# Mutating a nanobody against SdhE

The target is the FAD assembly factor SdhE from Alcanivoracaceae.

Target sequence: MSLADLKRRYRWQCRRGASEVEVVLYGYLDHHFEQDSEANRALFPKLLECADVDMLEWFTARSEPQDLELRAYVRHILGLVSTPS

Starting nanobody, numbered sequentially along the chain: QVQLVESGGGSVQAGGSLRLSCVASGDISSSNIMGWFRQAPGKEREGVAALMRLFGDTYYADSVKGRFTVSLDNAKNTVYLQMNSLKPEDTALYYCAAGSGIIEPFLEGGDADYWGQGTQVTVSA

The predicted pose of the binder on its target:
Amino acid sequence: MSLADLKRRYRWQCRRGASEVEVVLYGYLDHHFEQDSEANRALFPKLLECADVDMLEWFTARSEPQDLELRAYVRHILGLVSTPS
Amino acid sequence: QVQLVESGGGSVQAGGSLRLSCVASGDISSSNIMGWFRQAPGKEREGVAALMRLFGDTYYADSVKGRFTVSLDNAKNTVYLQMNSLKPEDTALYYCAAGSGIIEPFLEGGDADYWGQGTQVTVSA
Repeated sequence: MSLADLKRRYRWQCRRGASEVEVVLYGYLDHHFEQDSEANRALFPKLLECADVDMLEWFTARSEPQDLELRAYVRHILGLVSTPS
Repeated sequence: QVQLVESGGGSVQAGGSLRLSCVASGDISSSNIMGWFRQAPGKEREGVAALMRLFGDTYYADSVKGRFTVSLDNAKNTVYLQMNSLKPEDTALYYCAAGSGIIEPFLEGGDADYWGQGTQVTVSA
């Protein structure tokens, strides 16, 4: 599956019940995913499996993932989507 | 490396206002939270106010709530602290800080990745 096909598939999965979650997921996917490392790209489907209520708390800085690898990934994503350019 | 430079400190009489500025330079992409801390002589450093850079969520210490406002000019990587209705007990060295994680523990615990040098605020009766 090409990276473009994979990105399109993931984009359908970014439609969630909370606008803050969608802003972060779409922002990362559309602007940063392709340039990110293969290791980080491999974590995206794991993130998409998480509950919307959990991601909402993570993306609004109210909690963090307990899994350390996912925690680092969420911090990485938030840094990328928070930086203007 | 990130550098944080505070400015805007000074002396005012009680009831007055001051606006502190903190300019962040360098790569702050690892920090989603920015905030202000203060330390009065003989006291421990305490959190004052913080905000999340992306959505603008804020968190304030009870002692300053309603009087202080934290804000961000994201294009300039500059965080502000507008301090109104100042009291003598607000006298302290005010530090800018940047960090990641959770906004409330960041402010309450002082778990910041980067710190400024501080700017003095003195409020006379």

All structures here are computed, and so is every verdict on whether a mutation strengthens, weakens or maintains binding.

## Round 1: F55Y

Problem: Binder F55, in CDR2, rests against target E20, V23, V24, F59 and T60. What does adding a hydroxyl do?

Solution: Predicted affinity falls, and the starting design remains the template. No reliable pose emerges, perhaps because this largely nonpolar patch accommodates a polar tip poorly.

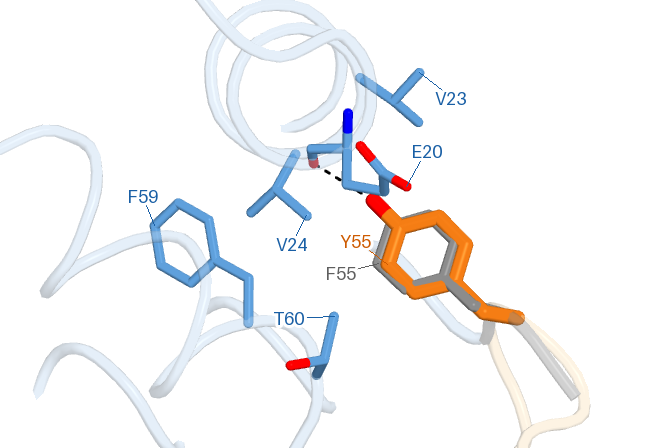
F55Y beside target E20, V23, V24, F59 and T60, with the old side chain gray, the new one orange and target residues blue. The close-ups each come from a single predicted structure, whose polar contacts are dashed; the text follows the consensus of the predictions, so the two can differ.

## Round 2: S29F

Problem: Binder S29, in CDR1, grazes target G79, L80 and T83. How does a phenyl ring fare here?

Solution: The mutation is predicted to be tolerated, with no clear gain, so the template keeps S29. The ring lies against target T83, a contact that seems too peripheral to matter.

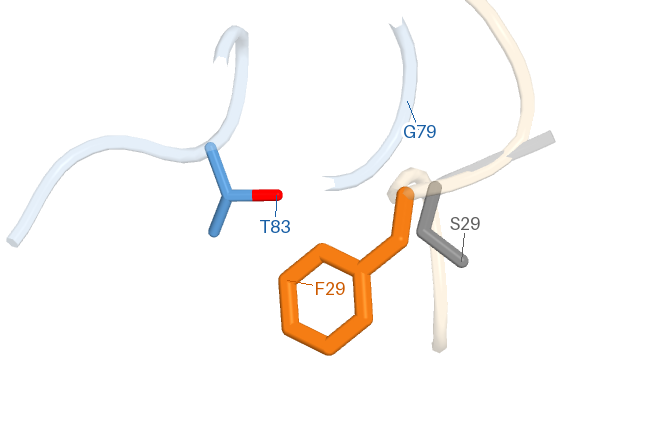
S29F with target G79 and T83.

## Round 3: P105E

Problem: Binder P105, in CDR3, makes no lasting contact with the target. What follows from replacing it with glutamate?

Solution: The variant is a better predicted binder and becomes the template. E105 makes no lasting contact either, but binder D57 gains a salt bridge to target R62, while binder F55 loses target T60. The benefit may be indirect, through a change in loop shape.

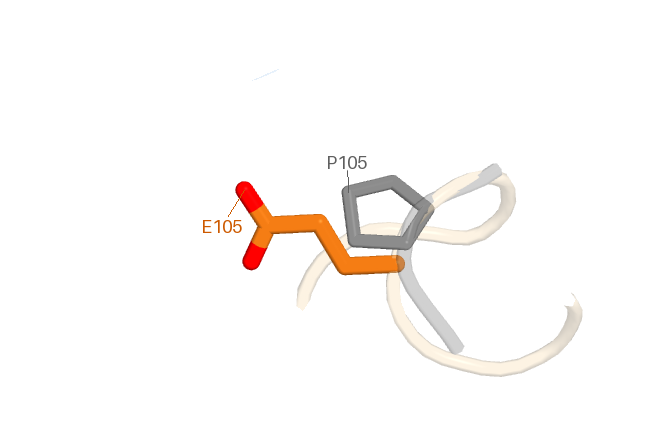
P105E, with no target residue near enough to draw.

## Round 4: S29V+I103P

Problem: Binder S29 now lies against target T83. In CDR3, I103 contacts target A61 and shares a backbone hydrogen bond with it. What happens with valine and proline, respectively?

Solution: The pair is predicted to be highly damaging and is dropped. The variant has no dependable pose. Proline lacks a backbone NH and constrains the chain, so it could disrupt the bond to A61, but the two mutations' effects cannot be separated.

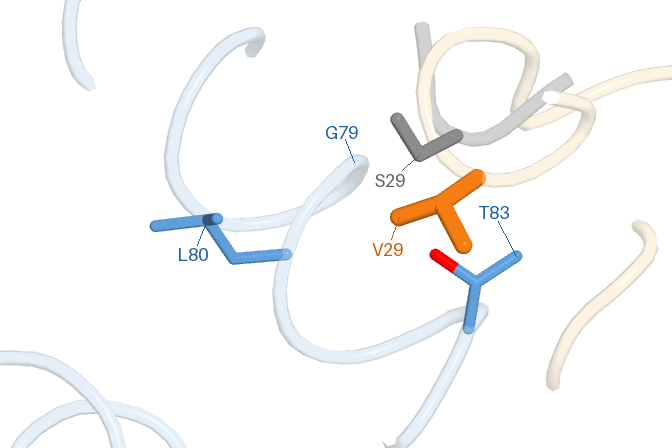
S29V, laid onto the earlier design's pose, with target G79, L80 and T83.

## Round 5: F55R

Problem: Binder F55 sits against target E20, V23, V24 and F59. How does arginine do beside that glutamate and its nonpolar neighbors?

Solution: Predicted affinity falls sharply, and the template stands. The binder cannot be placed with confidence. Any attraction to E20 is probably outweighed by the cost of putting a charge among hydrophobic side chains.

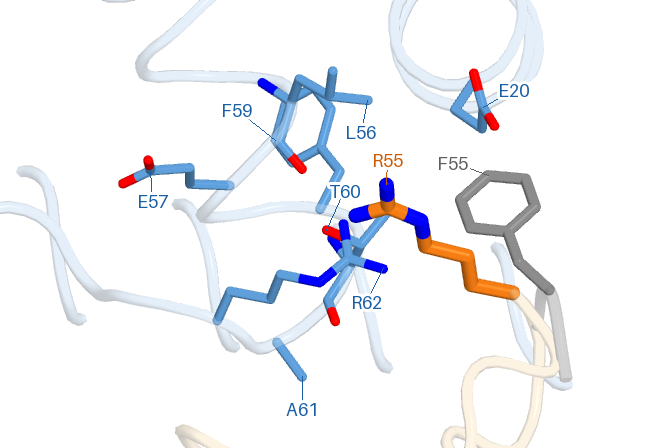
F55R, laid onto the earlier design's pose, with target residues including E20, F59, T60 and R62.

## Round 6: M52Y

Problem: Binder M52, in CDR2, nestles against target F59, T60, A61 and L78. What does tyrosine change?

Solution: Predicted affinity holds about steady, so M52 stays. Y52 hydrogen-bonds to the backbone of target F59 and keeps the packing except on L78, while binder F55 trades target F59 for T60. The gains and losses plausibly cancel.

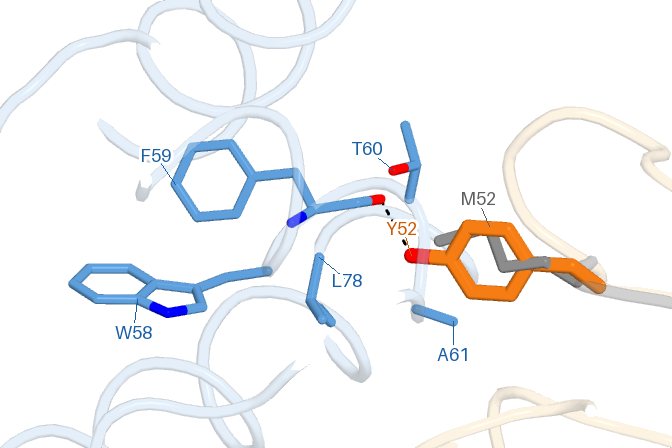
M52Y with target W58, F59, T60, A61 and L78.

## Round 7: L54Y

Problem: Binder L54, in CDR2, leans on target V81 and S82. How does a larger, aromatic residue compare?

Solution: The variant underperforms in silico and is set aside. With no trustworthy pose the cause is uncertain, though tyrosine may be too long or too polar for the space by V81.

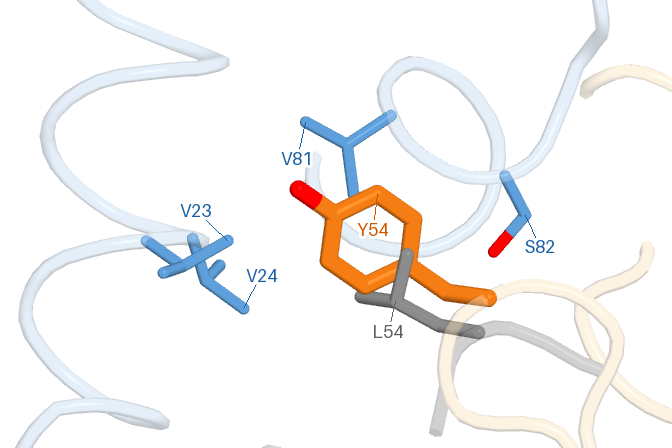
L54Y with target V23, V24, V81 and S82.

## Round 8: R53K+G101A

Problem: Binder R53, in CDR2, brushes target S82 and T83, and G101, in CDR3, brushes target A61, E64 and R75. What do two conservative mutations do together?

Solution: They give a poorer predicted binder, and neither is kept. K53 still skims target S82 and A101 meets target E64, but binder F55 loses target V24 and F59, and the salt bridge from binder D57 disappears. Either mutation might have shifted the binder's seating.

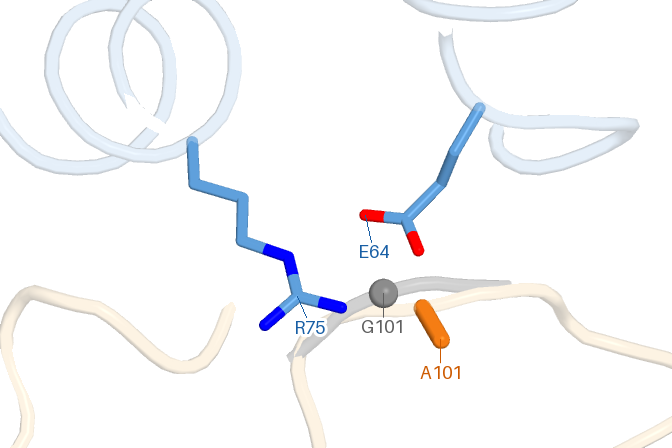
G101A with target E64 and R75.

## Round 9: I28T+E108K

Problem: Neither binder I28, in CDR1, nor E108, in CDR3, touches the target consistently. What comes of a polar residue at the first and a charge reversal at the second?

Solution: The pair outperforms the template in silico and replaces it. T28 lightly touches target G79 and T83, while K108 has no stable contact. Binder F55 regains target T60, and binder S100 hydrogen-bonds to target R75. These contacts may help, but neither mutation can be credited alone.

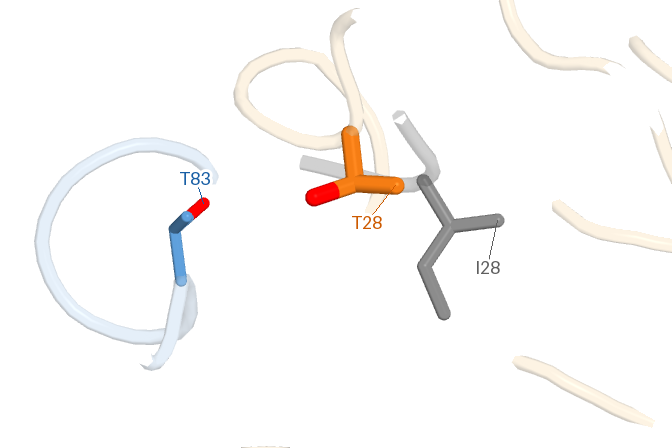
I28T with target T83.

## Round 10: F55S

Problem: Binder F55 covers target E20, V23, V24, F59 and T60. What if it shrinks to serine?

Solution: The mutation is predicted to be damaging, so the template keeps F55. S55 holds no lasting contact, presumably being too small and polar to cover the patch.

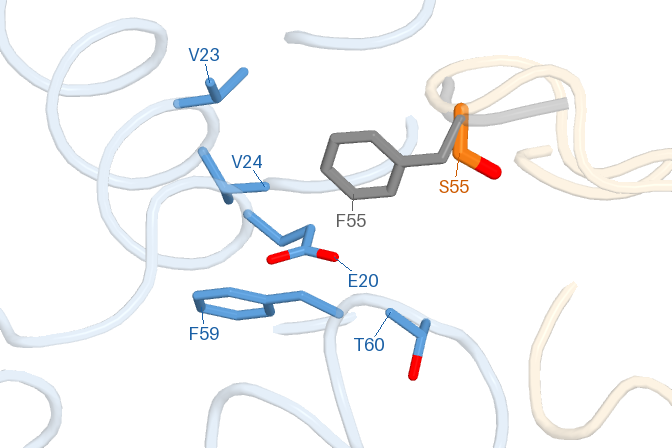
F55S with target E20, V23, V24, F59 and T60.

## Round 11: I102D

Problem: Binder I102, in CDR3, lies along the target loop at R62, S63 and E64. How does aspartate fare among these polar residues?

Solution: It is a far poorer predicted binder and is discarded. D102 retains only target R62, and binder S100 loses its bond to target R75. Aspartate probably gives up useful nonpolar surface and may be repelled by target E64.

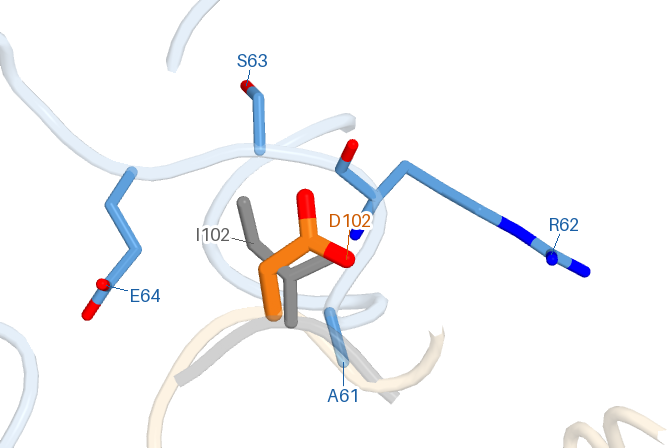
I102D with target A61, R62, S63 and E64.

## Round 12: F55L

Problem: Binder F55 spans target E20, V23, V24, F59 and T60. How does another hydrophobic residue, leucine, compare?

Solution: Predicted affinity falls, and the template is unchanged. L55 reaches only target E20 and T60, missing the valines and F59. Hydrophobicity apparently needs the right reach and shape too.

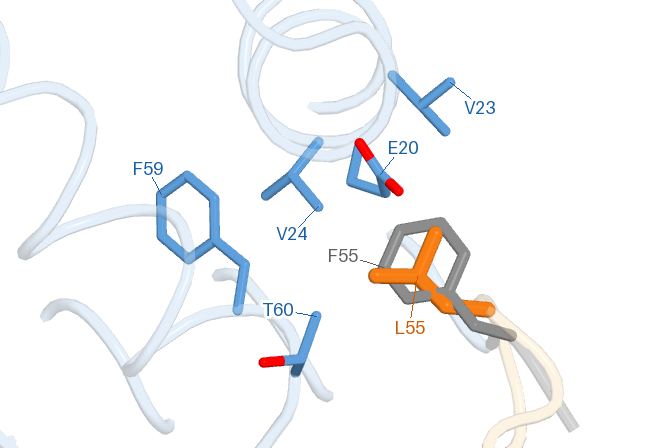
F55L with target E20, V23, V24, F59 and T60.

## Round 13: N32Y+D57S

Problem: Binder N32, in CDR1, contacts target L78, while D57, in CDR2, now just skims target T60. What do tyrosine and serine, respectively, bring?

Solution: Predicted affinity rises greatly, making this the template. Y32 rests on target R75 as well as L78, and S57 has no persistent contact. An aromatic ring suits both leucine and the long arginine side chain, a plausible source of the gain, though removing the charge of binder D57 may also contribute.

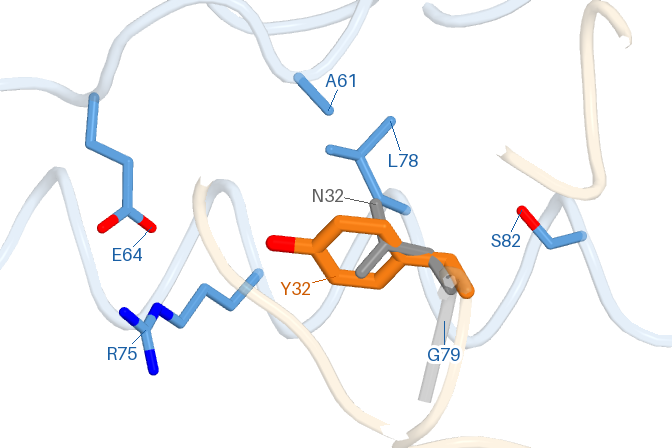
N32Y with target residues including R75, L78 and G79.

## Round 14: G101S

Problem: Binder G101 passes close to target A61, E64 and R75. What does a small polar side chain do there?

Solution: The variant underperforms in silico, so G101 stays. S101 grazes the same residues, but target R75 loses its hydrogen bond with binder S100 and a salt bridge with binder D111. Together with round 8, this suggests the loop favors glycine's small size or flexibility.

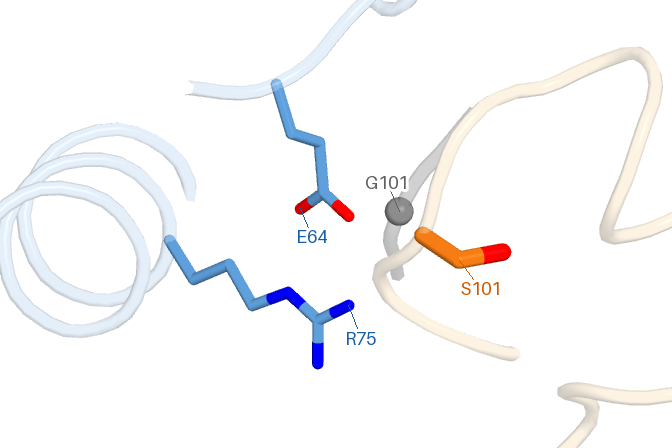
G101S with target E64 and R75.

## Round 15: S31I

Problem: Binder S31, in CDR1, has no regular partner on the target. What is the effect of isoleucine?

Solution: The mutation is predicted to be advantageous and joins the template. I31 brushes target G79 and S82, and binder framework residue N74 recovers a hydrogen bond to the S82 backbone. Binder S100 and D111 lose their bonds to target R75, so those appear dispensable. The larger side chain may help settle the binder near S82.

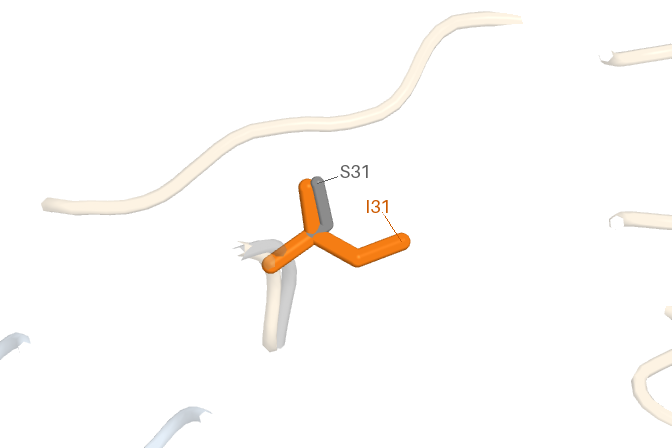
S31I, with no target residue near enough to draw.

## Round 16: Y32W+F55N

Problem: Binder Y32 lies on target R75 and L78, and F55 on target E20, V23, V24, F59 and T60. What results from enlarging the first ring and swapping the second for an amide?

Solution: The pair underperforms badly in silico and is not kept. W32 adds target G79, but N55 only skims target F59 and T60. Binder M52 and R53 also lose their packing on target L78 and S82, respectively. Earlier rounds make F55N the likelier cause, although Y32W is not tested alone.

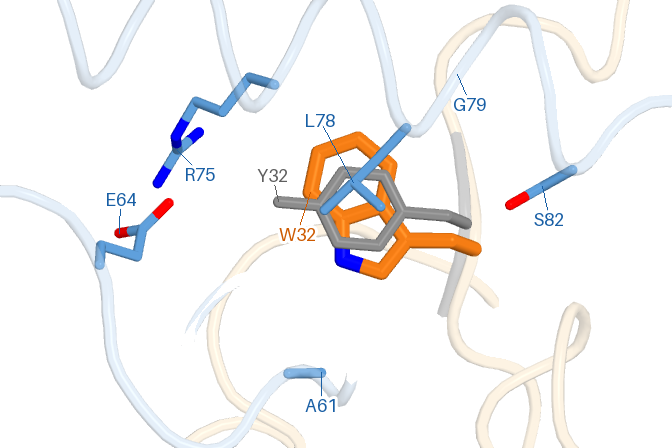
Y32W with target residues including R75, L78 and G79.

## Round 17: I31S+Y32L

Problem: Binder I31 grazes target G79 and S82, and Y32 contacts target R75 and L78. What happens when serine returns and leucine replaces the ring?

Solution: The result is a poorer predicted binder, and the template stands. S31 loses touch, while L32 keeps both partners. Binder T28 gains target G79, but binder M52 loses target L78 and binder I102 loses target E64. Undoing round 15 could explain the drop, leaving leucine's share unclear.

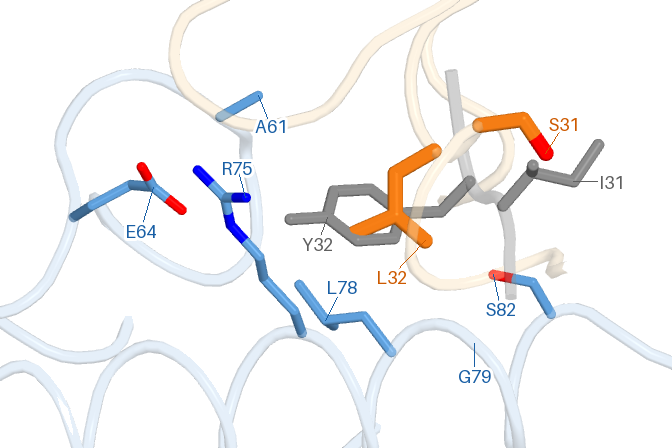
Y32L and I31S with target residues including R75, L78, G79 and S82.

## Round 18: I31Y

Problem: Binder I31 sits lightly against target G79 and S82. How does tyrosine compare?

Solution: Predicted affinity is essentially unchanged, so I31 remains. Y31 brushes only target G79, while binder T28 gains a backbone hydrogen bond with target T83 and binder S29 meets target L80. Bulk may matter more here than exact shape.

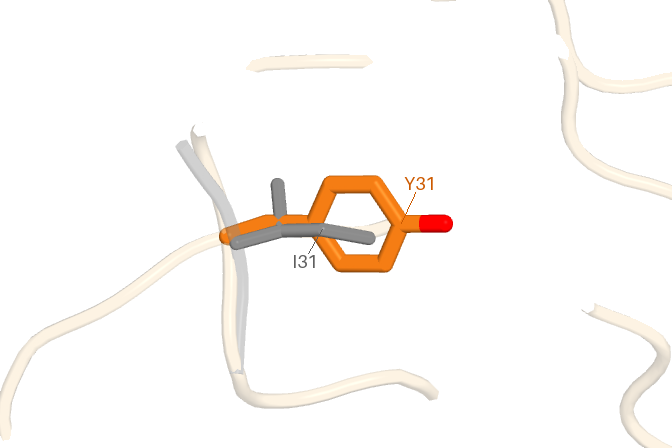
I31Y, with no target residue near enough to draw.

## Round 19: F55M

Problem: Binder F55 presses on target E20, V23, V24, F59 and T60. What does a flexible methionine do in its place?

Solution: The mutation is predicted to be tolerated but no improvement, and the template keeps F55. M55 contacts target E20 and V23, binder L54 gains target S82, and binder S57 hydrogen-bonds to the backbone of target T60. Methionine's nonpolar length, aided by these neighbors, may make up for the missing ring.

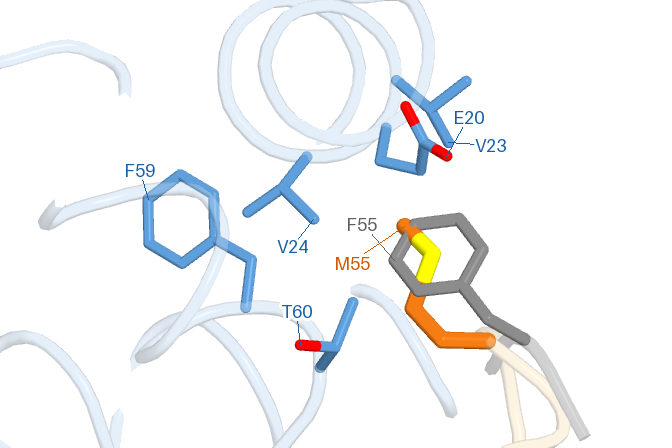
F55M with target E20, V23, V24, F59 and T60.

## What SdhE wants from a binder

The best design is the template from round 15, carrying I28T+S31I+N32Y+D57S+P105E+E108K. It is a far better predicted binder than the start, with a confidently modelled interface.

Final sequence: QVQLVESGGGSVQAGGSLRLSCVASGDTSSIYIMGWFRQAPGKEREGVAALMRLFGSTYYADSVKGRFTVSLDNAKNTVYLQMNSLKPEDTALYYCAAGSGIIEEFLKGGDADYWGQGTQVTVSA

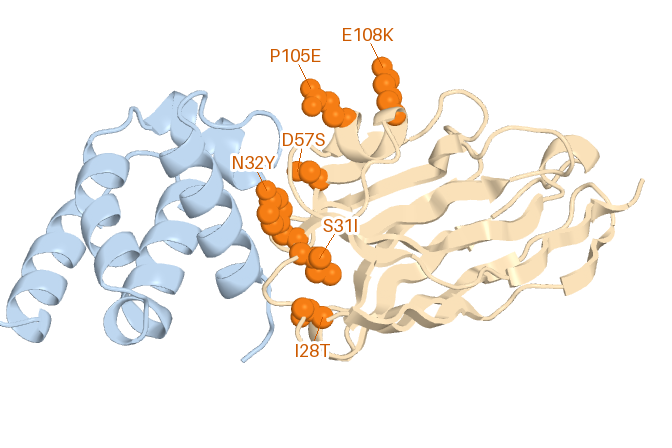
The final complex, with the target pale blue, the binder pale orange and the side chains that differ from the start as orange spheres.

The predictions favor a large nonpolar side chain at binder position 55, facing target E20, V23, V24, F59 and T60. Phenylalanine and methionine do about equally well. Nearby, they accept methionine or tyrosine at binder 52, against target F59 to A61, and prefer leucine to tyrosine at binder 54, against target V81.

In CDR1, they favor isoleucine or tyrosine over serine at 31. Tyrosine at 32, lying on target R75 and L78, is part of the largest gain, alongside D57S. Binder R53 and N74 hydrogen-bond to the backbone of target S82 in the final model.

In CDR3, they favor glycine at 101, isoleucine at 102 along target R62 to E64, and glutamate over proline at 105, away from direct contact. Binder I103 supplies a backbone hydrogen bond to target A61 that is probably worth preserving.

The predictions argue against polar, charged or short side chains at binder 55, aspartate at 102, a side chain at 101 and, less certainly, proline at 103.